# Designing a minibinder against a Francisella GpU family protein

The surface that the binder covers is a patch of strands and adjoining loops, where hydrophobic side chains lie among polar and charged ones. It belongs to a phage P2 GpU family protein from Francisella philomiragia.

Target sequence: MITIGEINFNLKKQYITSMGRKTTINYAELKKLNNKSTIQYTGESADVLTINCETTSKNNDINKLRETAKSAKPQLVQDASGIVGEFVILSVNEKFQYINQQGARVVQFDLELKKYER

The starting design is a helical minibinder of 93 residues: GPSPATRARRLAALEAFAATIAAEDFTPRERALADRTIEAAREFILRVGGSPDDFLGYHRENVDPEFRDPDDDDLNELADLLSLRIVMLMRAQ

Computed backbone of the complex, before any changes:
Amino acid sequence: MITIGEINFNLKKQYITSMGRKTTINYAELKKLNNKSTIQYTGESADVLTINCETTSKNNDINKLRETAKSAKPQLVQDASGIVGEFVILSVNEKFQYINQQGARVVQFDLELKKYER
Amino acid sequence: GPSPATRARRLAALEAFAATIAAEDFTPRERALADRTIEAAREFILRVGGSPDDFLGYHRENVDPEFRDPDDDDLNELADLLSLRIVMLMRAQ
Repeated sequence: MITIGEINFNLKKQYITSMGRKTTINYAELKKLNNKSTIQYTGESADVLTINCETTSKNNDINKLRETAKSAKPQLVQDASGIVGEFVILSVNEKFQYINQQGARVVQFDLELKKYER
Repeated sequence: GPSPATRARRLAALEAFAATIAAEDFTPRERALADRTIEAAREFILRVGGSPDDFLGYHRENVDPEFRDPDDDDLNELADLLSLRIVMLMRAQ
């Protein structure tokens, strides 16, 4: 179970289909006086969290997710093991599909978040 | 009918979904519905075959008689969500 701020991800709302976290460590290549190269640690980029989810529920949280993203405020992200960290939502990308003749709709949304460091 | 490789991919996706919904906070009736729906989907993939969309009819014939309850709208909505989600995971394979 994943929670972003006050928004819970479960079957009855929106269901996570995949999730990834990328940590980037930055190094610069430096030339030494002997014509050999070395690398130097220059810092770390903020972790990027990618969440893919979908729902067929008409009672989903896509509008709340968009409003939260527009607030530009860090959100606490939690999973079953505890606190993952504070993240800012960078994007909410949404797609719609219809499944049957009654117009049943699948909403797919992809979230991109970036670790917030004070 | 679907190839053995497609059937294997669909079954693997179904079992991953089943593992994920095992963590859901379901009532006993919702758990029973979910368990029966996963079993019906397994039967569909392994023995019936055909288009993923045909699972909606299969679910209606094999799950709804036991679980569709005119006095429990939440249970009925869950049945619809589960059947549609399973159609989509099969389509993706």

All structures and effects described here come from computational prediction, and none is measured. Each round mutates the best design so far, called the parent. At the outset the model cannot place the binder reliably on the target, so the starting residues have no contacts to assign.

## 1. T20D+L81F

Binder Thr20 in helix 1 becomes acidic, and Leu81 in helix 4 becomes aromatic. In this model, the pair appears to leave the binder no better or worse at binding. Its position remains uncertain, and the parent stays.

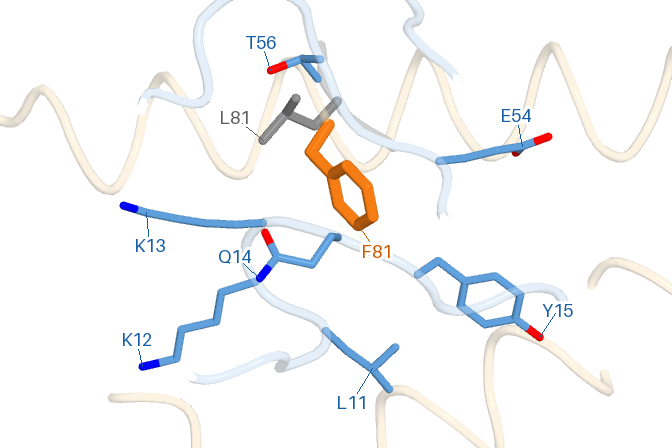
L81F near target Leu11, Tyr15 and Thr56, with the old side chain gray, the new one orange and target residues blue. Dashes in these pictures mark polar contacts in a single prediction; the description keeps to bonds found in a majority of the models.

## 2. I21L+R85N+M88R

Binder Ile21 in helix 1 becomes its isomer, while helix 4 loses a positive charge at 85 and gains one at 88. Against the target, this variant is predicted to perform worse than the parent. No reliable interface emerges to explain why, and it is dropped.

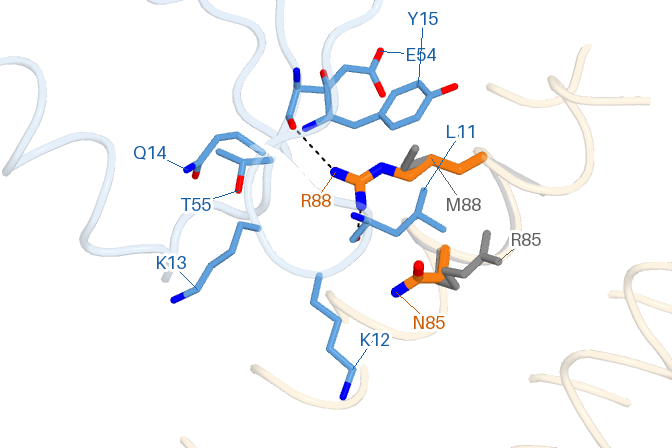
M88R and R85N near target Tyr15 and Glu54, with the old binder overlaid on the new pose.

## 3. F26L+E30K+L56R

Binder loop residue Phe26 loses its ring, Glu30 in helix 2 reverses charge, and Leu56 in helix 3 becomes basic. With these mutations, the modelled binder appears to bind less tightly. Its placement is still unresolved, so the cause is unknown. The parent stays.

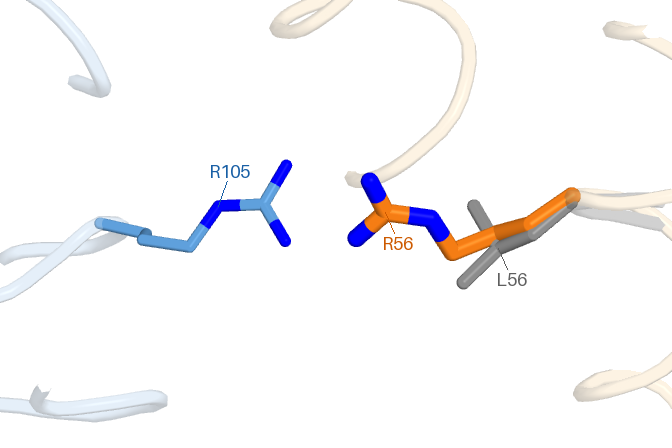
L56R near target Arg105, with the old binder overlaid on the new pose.

## 4. L82M+M88K

In the binder's helix 4, Leu82 becomes a more flexible methionine and Met88 a lysine. Under these mutations, predicted binding is worse. Again there are no dependable contacts to interpret, and the variant is set aside.

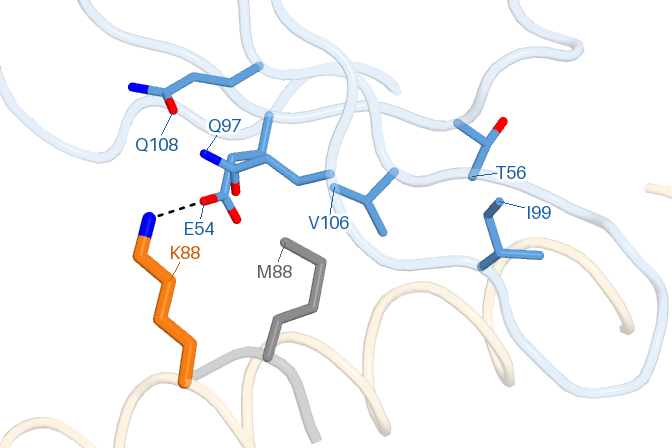
M88K near target Glu54, Val106 and Gln108.

## 5. L81Q+L84Y+R85Q

Binder Leu81, Leu84 and Arg85, on one face of helix 4, give way to uncharged residues that can form hydrogen bonds. This variant is expected to bind more strongly than the parent, and replaces it.

A well-defined interface now appears. Gln81 hydrogen-bonds to target Thr55, Thr56 and the backbone of Leu11. Tyr84 hydrogen-bonds to target Glu54 and lies against Thr56 and Val106, while Gln85 rests on target Tyr15. Amides and a phenol plausibly suit this partly polar surface, but the credit belongs to the set.

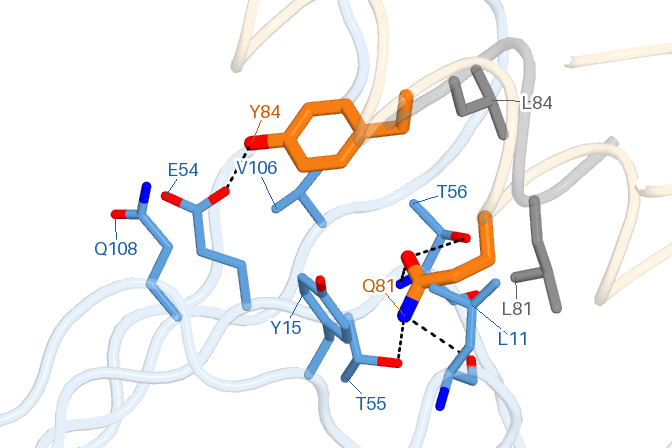
L81Q and L84Y with target Leu11, Glu54, Thr55, Thr56 and Val106.

## 6. F17Y+M88E

Binder Phe17 in helix 1 contacts target Leu11 and Tyr15, and Met88 grazes target Glu54. In this model, the mutations appear to leave the binder worse at binding, so the parent stays.

The binder shifts, and Tyr17 keeps only the Leu11 contact. Glu88 hydrogen-bonds to target Tyr98 and Gln108 but sits close to the like-charged Glu54. Either the repulsion or the lost packing could outweigh the new bonds.

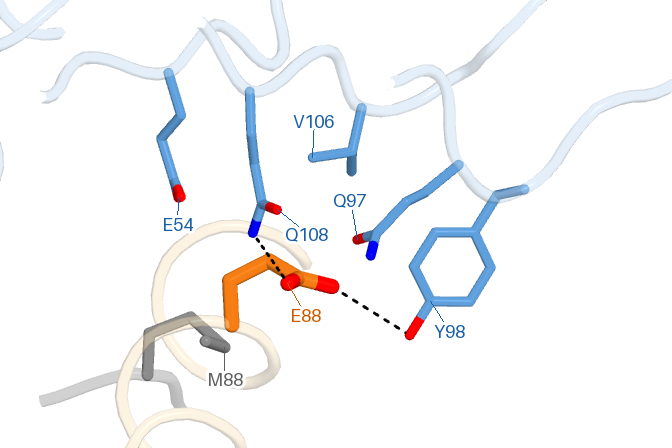
M88E with target Glu54, Tyr98 and Gln108.

## 7. E24R

Binder Glu24, in a loop, nestles against target Asn10 and Leu11 and hydrogen-bonds to the Leu11 backbone. Against the target, E24R is predicted to perform far worse than the parent and is dropped.

The model can no longer settle on a placement. A carboxylate can accept a hydrogen bond from a backbone NH, which arginine's side chain cannot, and the positive charge may be unwelcome near target Lys12.

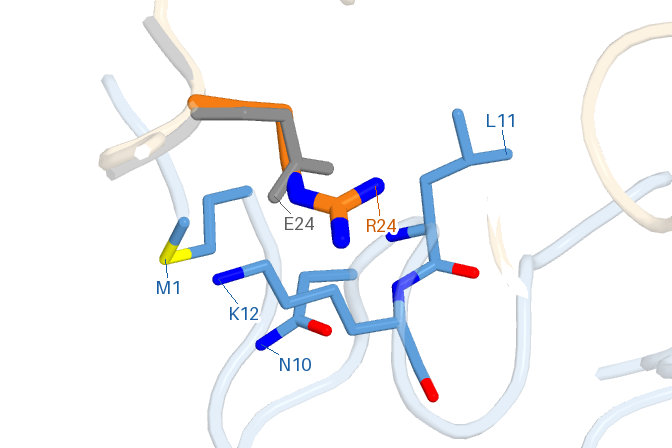
E24R near target Asn10, Leu11 and Lys12, overlaid on the parent's pose.

## 8. I21Y+Y84R+Q85K

Binder Ile21 only brushes target Leu11, Tyr84 contacts Glu54, Thr56 and Val106, and Gln85 lies on Tyr15. With these mutations, the binder is predicted to bind far less tightly, and the parent stays.

The defined interface disappears. Placing positive charges where uncharged residues packed is a plausible cause, though the added bulk at 21 may contribute.

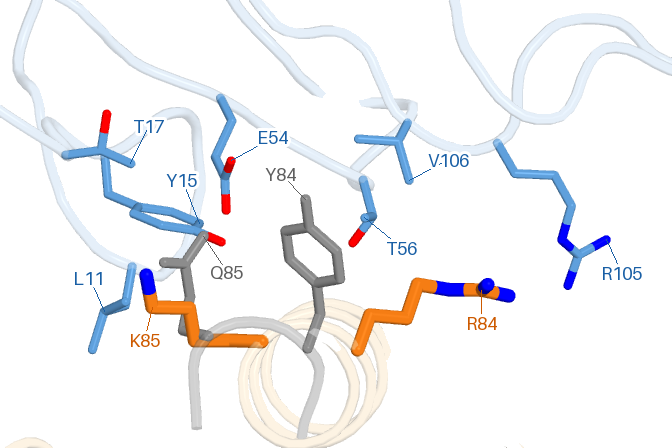
Y84R and Q85K near target Tyr15, Glu54, Thr56 and Val106.

## 9. T20F+E30I

Binder Thr20 has slight contact with target Tyr15, and Glu30 forms a salt bridge with target Lys12. Under T20F+E30I, computed binding is far worse, so neither is kept.

The binder's position becomes uncertain. Isoleucine cannot pair with lysine, but the large ring at 20 could also be responsible.

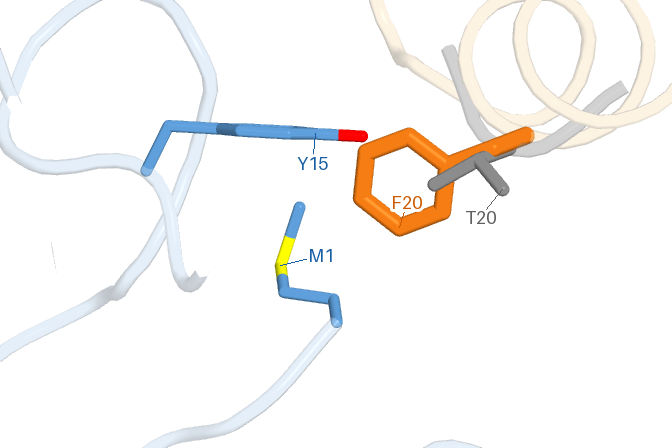
T20F near target Met1 and Tyr15, overlaid on the parent's pose.

## 10. L56K+E77Q+L82V

Binder Leu56 contacts target Gln102. In helix 4, Glu77 hydrogen-bonds to target Ser57 and the Lys58 backbone, and Leu82 lies against target Leu11. The variant is expected to bind on par with the parent, which stays.

Gln77 preserves those hydrogen bonds, suggesting that they need no charge. Lys56 approaches the like-charged target Arg105, and Val82 scarcely reaches Leu11, although binder Phe26 now contacts it. Small gains and losses may cancel.

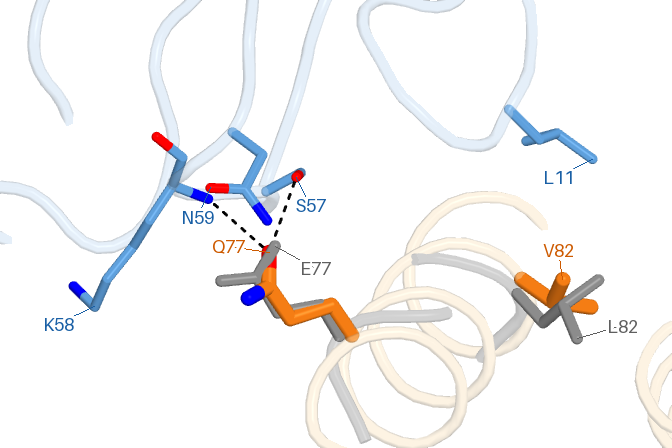
E77Q and L82V with target Leu11, Ser57 and Lys58.

## 11. E24K

Lysine replaces binder Glu24, the partner of target Asn10 and Leu11. In this model, E24K appears to leave the binder far worse at binding, and it is discarded.

As with arginine, no reliable placement remains. Lysine is slimmer but shares the positive charge and cannot accept the backbone hydrogen bond, which points to chemistry more than bulk.

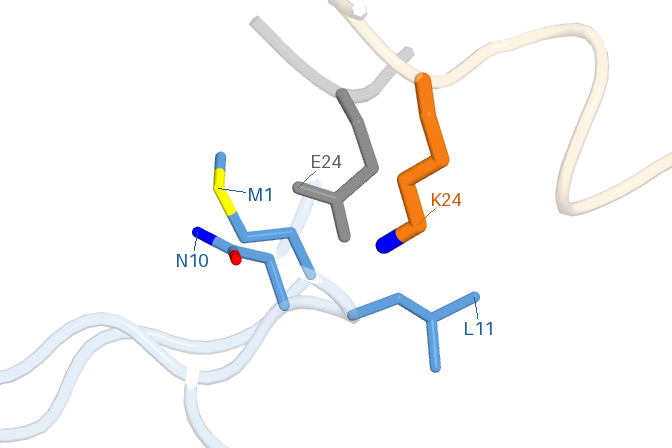
E24K near target Asn10 and Leu11.

## 12. A92R

Binder Ala92, at the end of helix 4, makes no consistent contact with the target. A92R is predicted to perform far better than the parent, and takes its place.

Arg92 lies against target Thr17 and forms a salt bridge with Glu54, probably anchoring a helix end from which alanine could not reach. The binder also shifts: its Asp53 gains a hydrogen bond to target Tyr98 and its Glu77 a salt bridge with Arg105, while its Glu24 loses the Asn10 contact and Leu11 hydrogen bond.

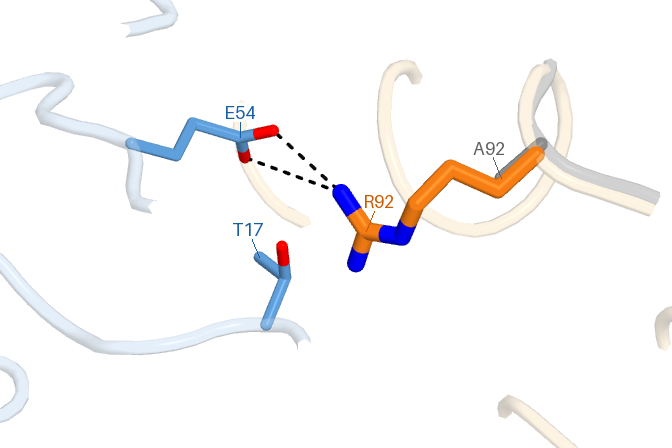
A92R with target Thr17 and Glu54, with the old binder overlaid on the new pose.

## 13. Y84E

Binder Tyr84 now sits against target Thr56, Tyr98, Arg105 and Val106. With Y84E, the modelled binder appears to bind far less tightly, so tyrosine stays.

The interface is no longer defined, despite the nearby Arg105 that glutamate might have paired with. Together with round 8, this suggests that the site needs the ring's broad packing surface more than a charge of either sign.

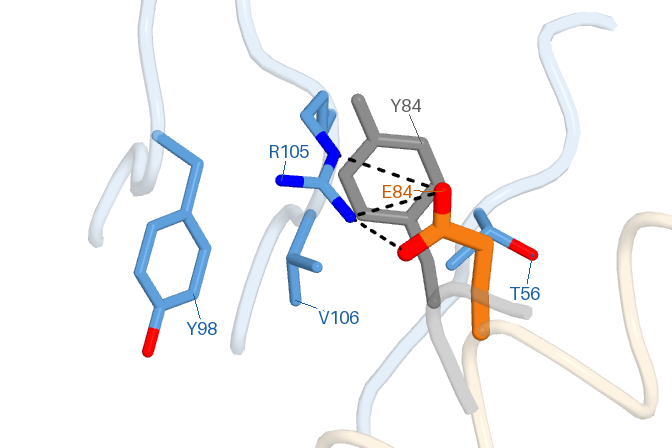
Y84E near target Thr56, Tyr98, Arg105 and Val106.

## 14. T20K+I21A

In this parent, binder Thr20 has no steady partner and Ile21 just grazes target Leu11. Under T20K+I21A, predicted binding is better, and the variant becomes the parent.

Lys20 hydrogen-bonds to the backbone of target Ile16, Ala21 still brushes Leu11, and binder Glu24 recovers its lost contacts. Lysine offers a long-reaching donor that the aspartate and phenylalanine tried earlier lack, and alanine may let helix 1 settle. Their contributions cannot be separated.

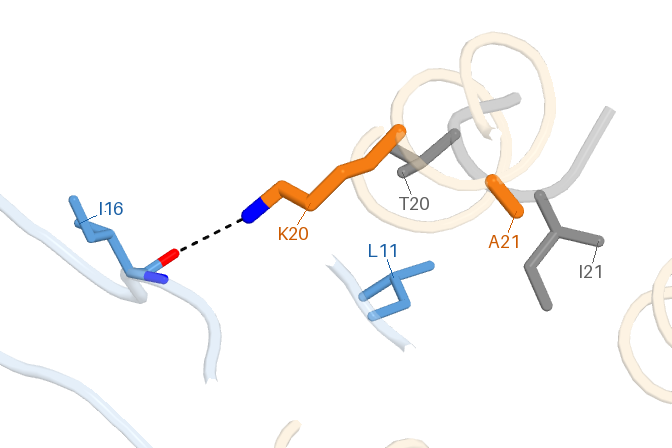
T20K and I21A with target Leu11 and Ile16.

## 15. E30Q

Binder Glu30, salt-bridged to target Lys12, keeps its shape but loses its charge. The E30Q variant is expected to bind more weakly than the parent and is not kept.

Gln30 still hydrogen-bonds to Lys12, while binder Gln81 trades its bonds to the target's Leu11 and Lys12 backbone for one to Ser57. The charge itself seems to matter, consistent with the earlier variants carrying lysine or isoleucine here.

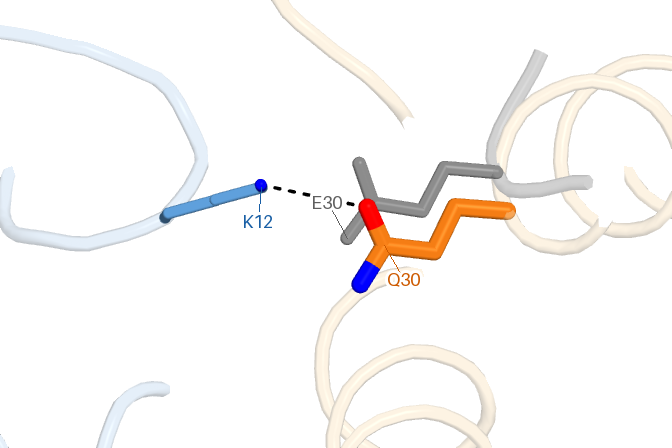
E30Q with target Lys12.

## 16. E24T+R91V

Binder Glu24 again engages target Asn10 and Leu11, and Arg91 in helix 4 hydrogen-bonds to target Gln97 and Tyr98. In this model, the mutations appear to leave the binder far worse at binding, and the parent stays.

Thr24 hardly reaches Leu11, and Val91 has no lasting contact. Both short side chains forfeit hydrogen bonds, so either could explain the loss.

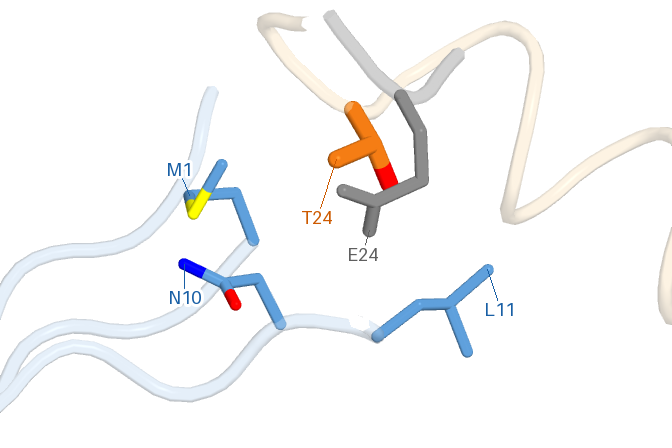
E24T with target Asn10 and Leu11.

## What this target wants from a binder

The best design comes from round 14 and carries T20K+I21A+L81Q+L84Y+R85Q+A92R. It has a confidently modelled interface and is predicted to bind far better than the start.

Final sequence: GPSPATRARRLAALEAFAAKAAAEDFTPRERALADRTIEAAREFILRVGGSPDDFLGYHRENVDPEFRDPDDDDLNELADQLSYQIVMLMRRQ

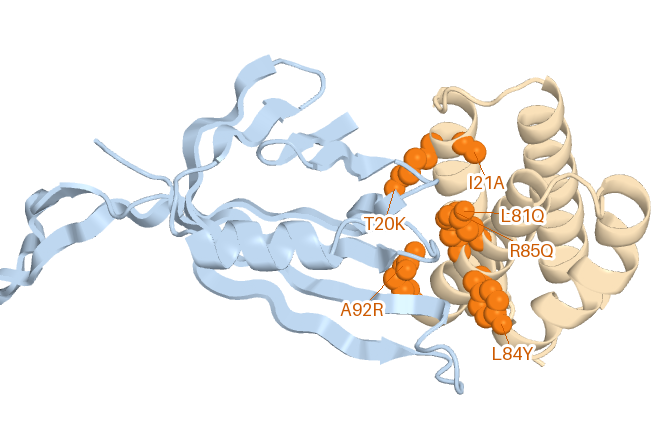
The final complex, with the target pale blue, the binder pale orange and side chains that differ from the start as orange spheres.

The predictions favor an interface carried by the binder's helix 4. It offers an aromatic ring at 84 against target Thr56, Tyr98, Arg105 and Val106, and glutamines at 81 and 85, introduced together with that ring, which hydrogen-bond to Thr56 and the Leu11 backbone. Met88 adds uncharged packing. At the helix end, Arg92 pairs with target Glu54, while Arg91 reaches Gln97 and Tyr98.

Around target Asn10 to Lys12, the predictions favor binder glutamates at 24 and 30, the first for its backbone hydrogen bond and the second for its salt bridge. Lysine at 20 with alanine at 21 is favored as a pair. Binder Phe17, Phe26, Asp53 and Glu77 add contacts, though none is tested alone.

The clearest things to avoid are a positive charge at 24, loss of the charge at 30 and an acid in place of the ring at 84. Charged residues at 88, and short ones at 24 and 91, also look unfavorable, but only on the evidence of combined mutations.